Side-chain swaps in a nanobody against a PorT family protein

The surface this nanobody covers is a stretch of beta strands and neighbouring loops on a PorT family protein from Candidatus Limisoma faecipullorum. Aromatic and methionine side chains lie there among many acidic ones. Every structure and binding outcome here is computed rather than measured.

Target sequence: MKKLFLLLATILSLQCAMAQNVAFFVKGGIGMSDWIGKESDELDPKFSYRIGAGLDIPIKGIWGFRTGLNMSSIGTKAHAATDEMTSAWDFEMSMKTTQIYLELPLMATASFDVTDNMRCTVGAGPYFAIGVGGKSKADVTWGDGTFESDKANTFGETDEDTESMLKRFDAGLGLDVNFEVKHLIFGLDTRFGLYKFYQDDFFDEIEKYKVYNFSTCVVVGYRF

Starting nanobody: QVQLQESGGGLVQPGGSLRLSCAASGDIRKFYSLGWYRQSPGKQRELVATIIKYGMAFHVYSVKGRFTISRENAKNAWYLQMNSLKPEDTGVYYCHALSKEGNQSWGQGTQVTVSS

The two are predicted to dock like this:
């Protein structure tokens, strides 16, 4: 914890020392997330949020660099039911996975003055993330009315001495499309995961489910 | 329609172990859930364990810690490892698969008998 904090503080200090017009901002937003990939058509989007603070560092002309620290909640949902709920083996099932990440974006930016009072900034580049919380939940209602629920930590070990369903690390590409009027920032921030973030130790199989994190949020923010 | 066939049942003493297997005639990755049910004499069929796509498993309380469901997509099969068997576990065990659309597939059943 202290070593990571010191490293981040050192990186931010060096960036400030190298840039004359570093501009701080905060942003927060809500949106949708999912797991996307080849075998993901039964999954449904889930509510997502993000909050964070960042730095825009001008470099030359329209070009700049964006970094910061964000916290995000992402995941997916699934729902299935038998055609009828008449027998004790008929069921209605829902699954929800919540993944709370701490995220470091490293983006190149291009900024354009759209009007005298409005600026558009497009940021793109890698992001890196580490899972710090969240619960994964499955609920089943049976045809006889019996309800059963199972819940586990999304990251870390479960009570049954098994690894969690998901790995803590994630990485991918981010895209921010932001508009700024005076000090107000608004726009859309999207993250495309490229890391296989789930464990295979449960499956004794060669072919893996290949899904990746996806999220997109409508954001509002403030530039200091 | 996918055909399911159980195997691995039999007679075992209390405290013993069995491993049930379910073989499917098609791709099991299409299913939302894969499961095992049992039917004891004179009772209705009841859930034993189920596994949801992406790896989350349910085990009913009476078997939790003793039974473990697993799957093997490459062989189109899933399994029930049954340890520390009790006479109360006696019954016909059925494998079960559920699609996203709600369609169910059942095996014909395999007998498990736990007695001294």
């Amino acid at each position: 914890m202290k070593k990571l904090f010191l490293l981040l503080a050192t990186i931010l200090s060096l960036q400030c020392a190298m840039a004359q017009n570093v501009a701080f901002f905060v942003k927060g937003g809500i949106g949708m997330s999912d797991w996307i990939g080849k075998e993901s058509d039964e999954l449904d989007p889930k509510f997502s949020y993000r909050i964070g603070a960042g730095l825009d560092i001008p470099i030359k002309g329209i070009w700049g660099f964006r970094t910061g620290l964000n916290m995000s909640s992402i995941g997916t949902k699934a729902h299935a039911a038998t055609d009828e709920m008449t027998s004790a083996w008929d069921f209605e099932m829902s699954m929800k996975t919540t993944q709370i990440y701490l995220e470091l974006p490293l983006m190149a930016t291009a900024s354009f003055d759209v009007t005298d009072n409005m600026r558009c900034t497009v940021g793109a580049g890698p992001y890196f993330a580490i899972g710090v919380g969240g619960k994964s939940k499955a609920d089943v209602t049976w045809g006889d009315g019996t309800f059963e629920s199972d819940k586990a930590n999304t990251f870390g070990e479960t009570d049954e001495d098994t690894e969690s369903m998901l790995k803590r690390f994630d990485a991918g590409l981010g895209l921010d499309v932001n508009f700024e009027v005076k000090h107000l920032i608004f726009g859309l921030d999207t993250r495309f995961g490229l890391y296989k973030f789930y464990q295979d130790d449960f499956f004794d199989e060669i072919e893996k489910y290949k899904v990746y994190n996806f999220s997109t949020c409508v954001v509002v923010g403030y530039r200091f | 329609q996918v055909q399911l066939q159980e195997s691995g049942g039999g007679l075992v003493q209390p405290g013993g172990s069995l491993r049930l297997s379910c073989a499917a005639s098609g791709d099991i990755r299409k299913f939302y859930s894969l499961g095992w049910y049992r039917q004891s004499p004179g009772k209705q069929r009841e859930l034993v364990a189920t596994i949801i796509k992406y790896g989350m498993a349910f085990h009913v309380y009476s078997v939790k810690g003793r039974f473990t469901i697993s799957r093997e997509n490459a062989k189109n099969a899933w399994y029930l490892q049954m340890n520390s068997l009790k006479p109360e576990d006696t019954g016909v065990y059925y494998c079960h698969a559920l699609s996203k659309e709600g369609n169910q597939s059942w095996g014909q059943g395999t007998q498990v008998t736990v007695s001294s």

Numbering runs sequentially along each chain, without an antibody scheme. Swaps are always in the binder, whose three binding loops are CDR1, CDR2 and CDR3. Each variant is made from, and compared with, the parent sequence, meaning the best design so far.

1. Q: G55 lies in CDR2 of the starting design, which has no reliable modelled position on the target. Might the G55→D variant be expected to bind more poorly? A: Yes, poorer binding is expected. The variant has no dependable pose either, so contacts cannot explain the decline.

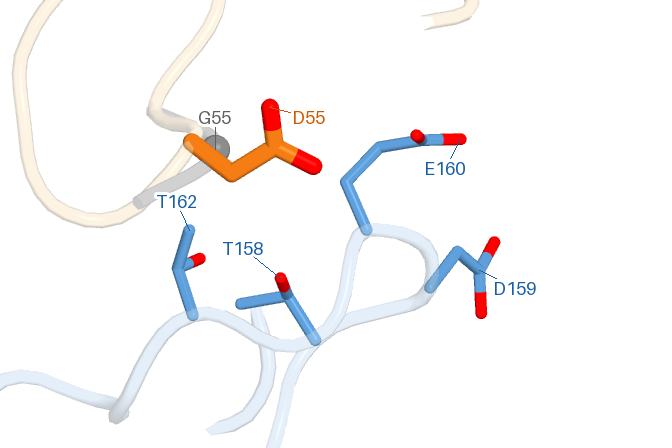
G55→D near target T158, D159 and E160, with the old binder overlaid on the new pose (old side chain gray, new orange, target residues blue). The close-ups each come from a single predicted structure, whose polar contacts are dashed; only those that persist from model to model count as bonds in the text.

2. Q: Neighbouring Y54 likewise has no established contacts. Is the Y54→G variant predicted to bind more tightly than the parent sequence? A: No; predicted binding is weaker. The pose stays uncertain, though removing a whole ring may take away useful packing surface.

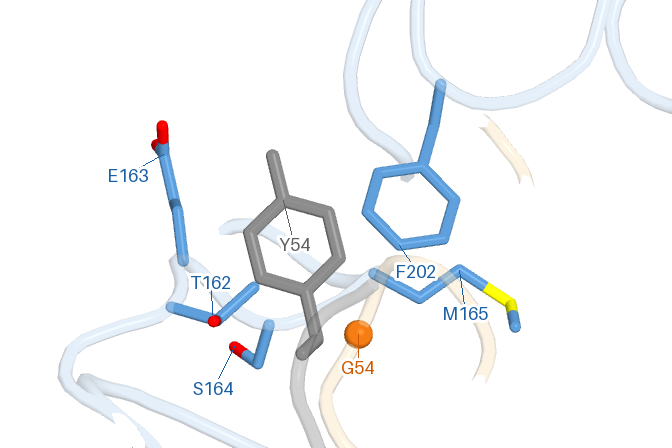
Y54→G near target T162, M165 and F202, with the old binder overlaid on the new pose.

3. Q: R29 in CDR1 and K53 in CDR2 have no known partners yet. If we introduced R29→Y and K53→T, should we expect the binder to improve? A: No, expect no meaningful change. Y29 rests on target Y209 and T53 grazes target E42 and M95, but the pair is not kept.

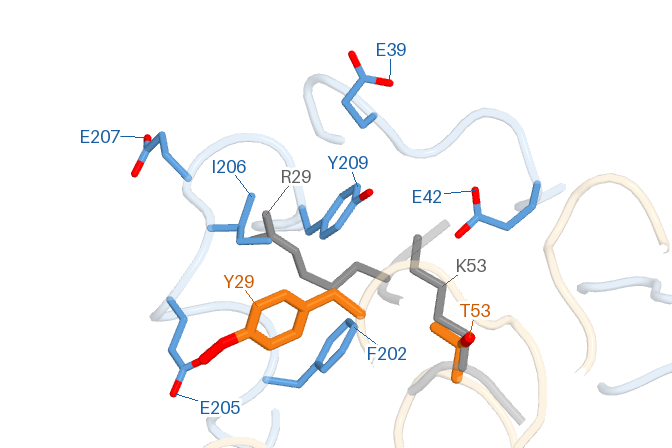
R29→Y and K53→T with target E39, E42 and Y209.

4. Q: I52 and K53 sit together in CDR2, still without defined contacts. What is your best estimate: does combining I52→N and K53→Y strengthen, weaken or preserve binding? A: Strengthens, by this estimate. N52 lies against target M95, and Y53 against target Y209. Contact between the two rings may help settle the loop, although neither swap can be credited alone. This variant becomes the parent sequence.

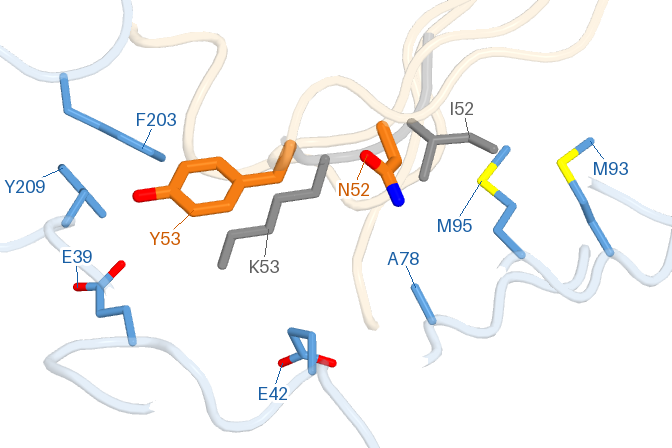
I52→N and K53→Y with target M93, M95 and Y209.

5. Q: The backbone of H59 in CDR2 hydrogen-bonds to target D150. In predicted binding, is H59→N an improvement or a regression? A: A regression. N59 only brushes D150. Binder R29 and Y54 gain hydrogen bonds, but binder E72 comes close to target E205. The lost backbone bond and this meeting of negative charges may outweigh the gains.

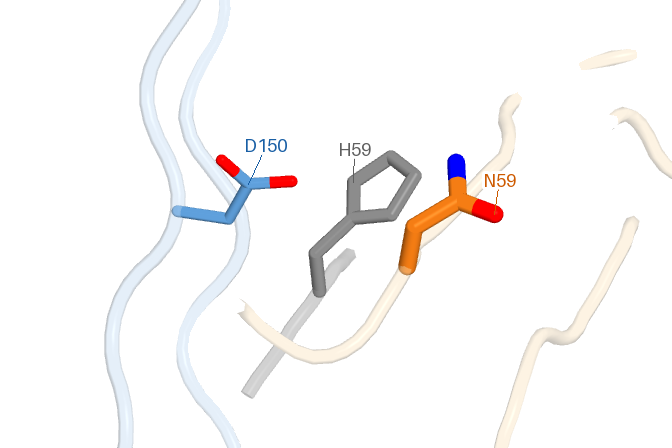
H59→N beside target D150.

6. Q: Binder Y54 packs against target L43 and hydrogen-bonds to the backbone of target E39, while its own backbone bonds to target Y198. Would the binder be predicted to bind better or worse after Y54→F? A: Much worse, apparently, and no reliable pose remains. Phenylalanine lacks only the hydroxyl, so that group's hydrogen bonding probably helps anchor CDR2.

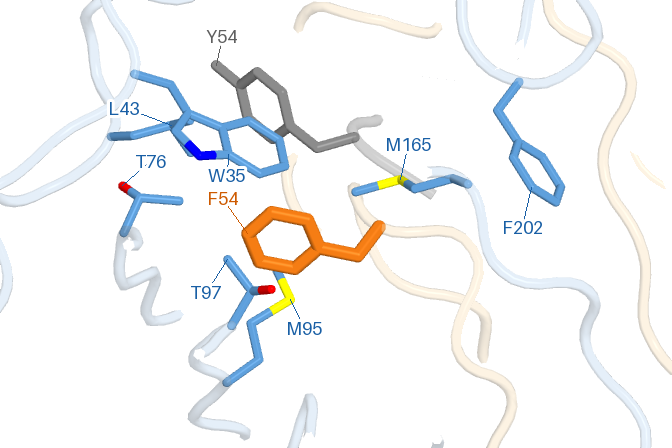
Y54→F among target W35, L43, T76 and M95.

7. Q: Binder R29 lies against target I206 and Y209. Might the R29→K variant be expected to bind more poorly? A: Yes, far poorer binding is expected, with no trustworthy placement. The charge is unchanged, so shape may matter: arginine's flat tip, like the tyrosine tried earlier, offers Y209 a broad face that lysine lacks.

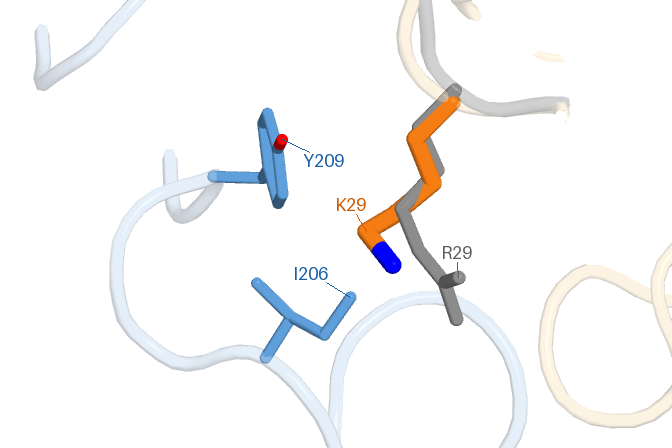
R29→K beside target I206 and Y209.

8. Q: M56 in CDR2 touches target W35 and M95, and G102 in CDR3 shares a backbone hydrogen bond with target D83. Is the variant with M56→V and G102→Q predicted to bind more tightly? A: No; predicted binding is far weaker, and the pose becomes uncertain. Valine may lack methionine's reach, or glutamine may disturb CDR3; the pairing hides which.

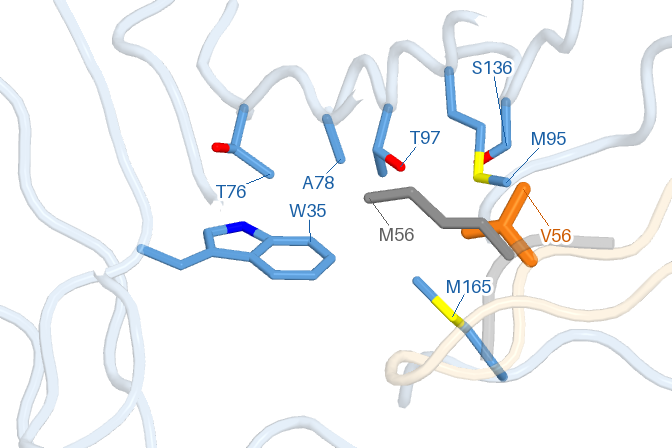
M56→V, one of the two swaps, with target W35, M95 and M165.

9. Q: Binder Y53 rests on target Y209, and binder G55 skims target M165 and F202. If we introduced Y53→P and G55→L, should we expect improvement? A: No, expect a steep decline, without a credible pose. Proline removes the aromatic ring and restricts the backbone, while leucine adds bulk where there was none. Either could distort CDR2.

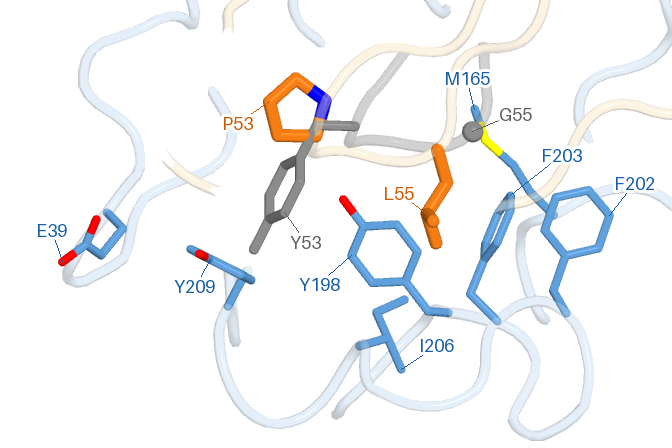
Y53→P and G55→L with target M165, F202 and Y209.

10. Q: F58 in CDR2 spreads over target M93, A138, V140, W142 and E148 through D150, while L98 in CDR3 meets target T82 and F91. By your best estimate, does combining F58→S and L98→W strengthen, weaken or preserve binding? A: Weakens it greatly, by this estimate, leaving the placement unresolved. Serine probably leaves a greasy patch uncovered, and tryptophan may be too large, but their effects cannot be separated.

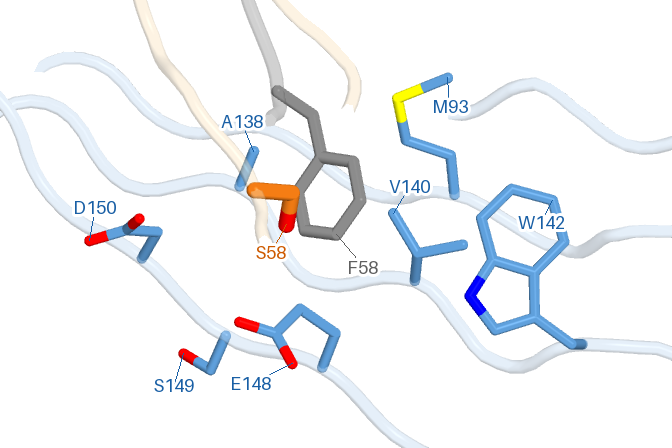
F58→S, one of the two swaps, with target M93, V140 and W142.

11. Q: Binder N52 sits against target M95. In predicted binding, is N52→T an improvement or a regression? A: A large regression, with no dependable pose. One packing contact does not explain so much. Threonine branches next to the backbone, as the original isoleucine does, which may suit this loop poorly.

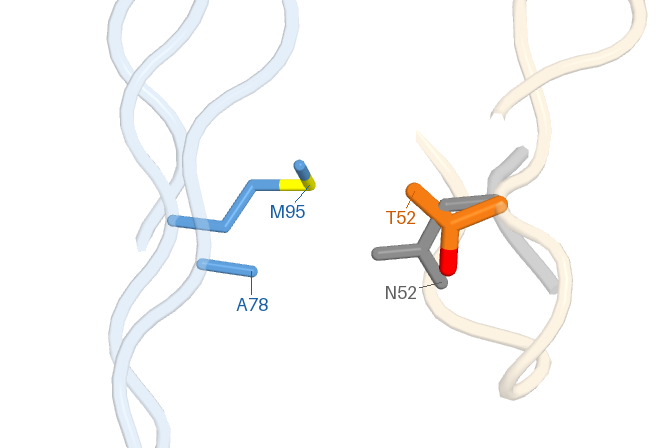
N52→T near target A78 and M95.

12. Q: Binder F58 covers the target strands around M93, V140, W142 and D150. Would the binder be predicted to bind better or worse after F58→I? A: Better. I58 keeps most of that patch, leaving target W142 and S149 and adding D139. The pose shifts: binder Y32 trades target E42 for A78 and M93, binder S33 reaches target F91, and binder Y37 leaves target W89. A smaller, still hydrophobic side chain may let the surfaces settle together. This becomes the parent sequence.

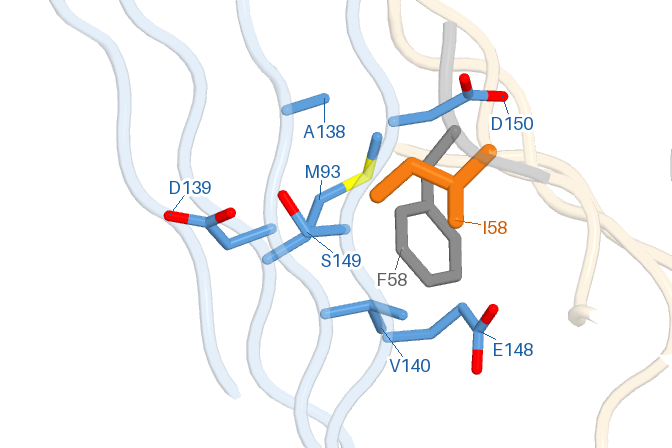
F58→I with target M93, A138, V140 and D150.

13. Q: Binder L98 now contacts target A80, A81, T82 and F91. Might the L98→V variant be expected to bind more poorly? A: Yes, far poorer binding is expected, and the pose is no longer reliable. Valine is hydrophobic too, but probably too short to fill this space.

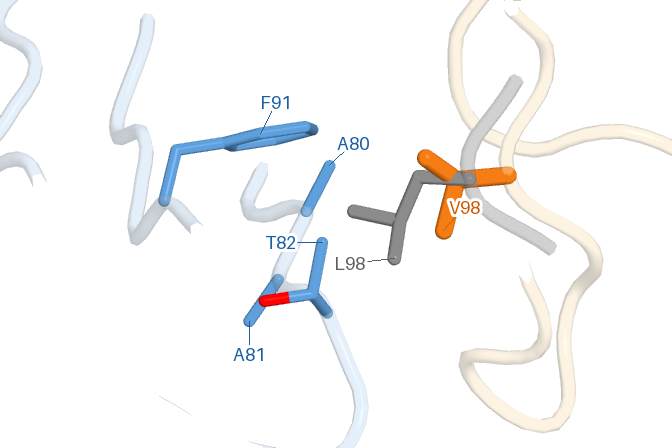
L98→V with target A80, A81, T82 and F91.

14. Q: Binder Y53 hydrogen-bonds to target E39 and packs against both it and target Y209, while binder G102 keeps its backbone bond to target D83. Is the variant with Y53→F and G102→E predicted to bind more tightly? A: No; predicted binding is weaker. E102 keeps the bond and adds contact with target A81 and T82. F53 retains only Y209, and binder Y54 loses its bonds to target E39 and Y198. The missing hydroxyl is a plausible cause, though extra negative charge near an acidic target could also contribute.

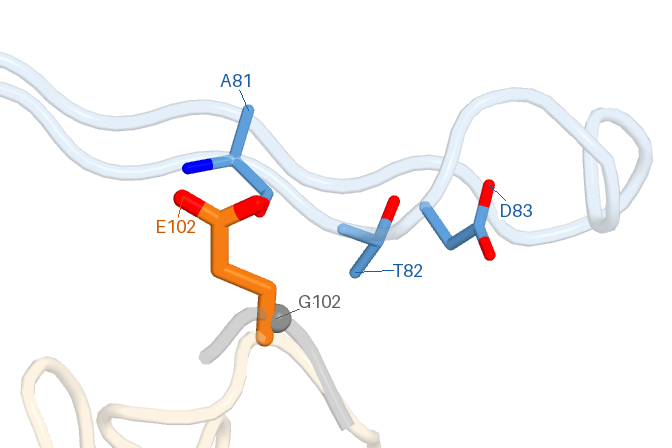
G102→E, one of the two swaps, with target A81, T82 and D83.

15. Q: Binder N52 now touches target M93. Binder Y54 contacts target L43 and M95 and bonds to E39 and Y198. If we introduced N52→P and Y54→L, should we expect improvement? A: No, expect a decline. P52 keeps M93. L54 keeps the backbone bond to Y198 and lies against target Y198, F203 and Y209, giving up its other partners. Binder M56 also loses target M95 and M165. Losing tyrosine's ring and hydroxyl may be responsible, but proline's share is unknown.

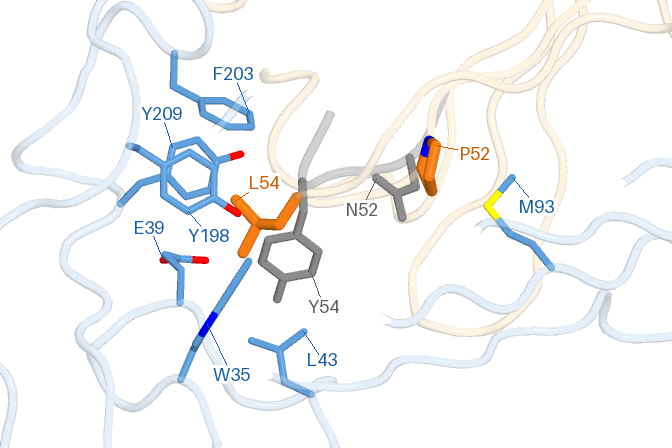
N52→P and Y54→L with target E39, M93, Y198 and F203.

16. Q: Y32 in CDR1 lies on target A78, A80 and M93. By your best estimate, does Y32→L strengthen, weaken or preserve binding? A: Strengthens, by this estimate. L32 keeps A78 and M93 and exchanges A80 for E42. Binder R29 gains a salt bridge to target E39, binder L47 moves from target V140 to F91, and binder T50 and N52 leave M93. Compact leucine may fit this nonpolar spot better, letting CDR1 approach the acidic loop. This becomes the parent sequence.

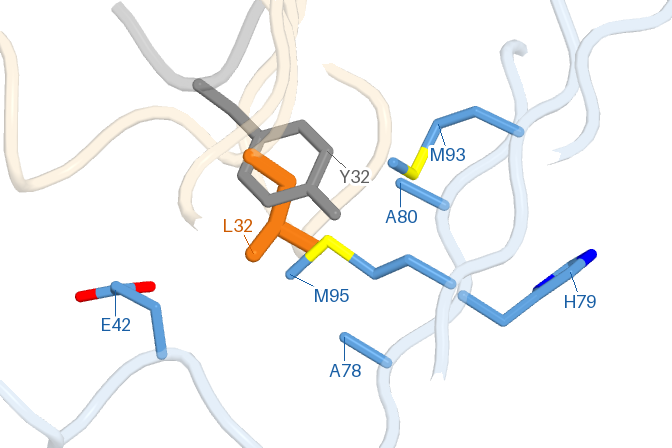
Y32→L with target E42, A78, A80 and M93.

17. Q: N103 in CDR3 makes no lasting contact with the target. In predicted binding, is N103→A an improvement or a regression? A: Neither; it performs on par. A103 also stays clear of the target, which probably explains the tolerance. Binder Y37 gains contact with target W89, but the swap is not kept.

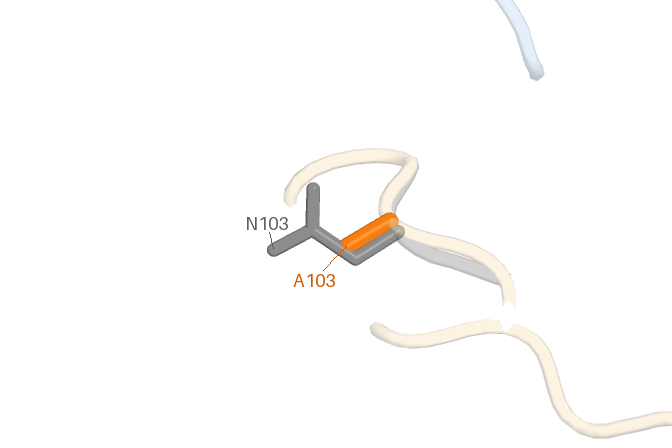
N103→A, with no target residue close enough to draw.

The best design overall is variant 16, carrying Y32→L, I52→N, K53→Y and F58→I. It is predicted to bind far better than the starting nanobody, with moderate confidence in the modelled interface.

Final nanobody: QVQLQESGGGLVQPGGSLRLSCAASGDIRKFLSLGWYRQSPGKQRELVATINYYGMAIHVYSVKGRFTISRENAKNAWYLQMNSLKPEDTGVYYCHALSKEGNQSWGQGTQVTVSS

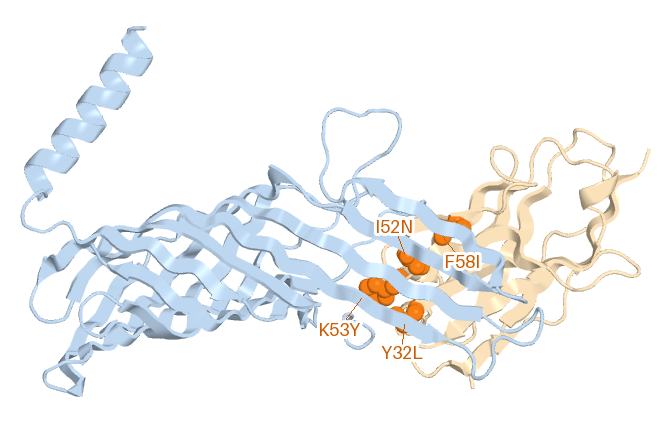
The final complex, with the target pale blue, the binder pale orange and side chains that differ from the start as orange spheres.

On this target, the predictions favor a CDR2 that combines rings with hydrogen bonding. In the final model, binder Y53 bonds to the backbone of target E39 and packs against Y209. Binder Y54 nestles among target W35, L43, M95 and M165, bonding to T76 and Y198. Beside them, binder N52 meets target M95, and binder M56 covers target S136 through A138.

Over the strands, the predictions favor medium-sized hydrophobic side chains: binder L32 on target A78 and M93, I58 on A138 and V140, and L98 on A80 and F91. At the acidic edge, binder R29 pairs with target E39 and K100 with D44, while binder R45 and W106 in the framework rest on target W89.

The predictions argue against removing the hydroxyl at binder position 54, shortening L98, or putting lysine at 29, threonine at 52 or asparagine at 59. Evidence against changing Y53, M56 or G102 is less direct, because those swaps come only in pairs.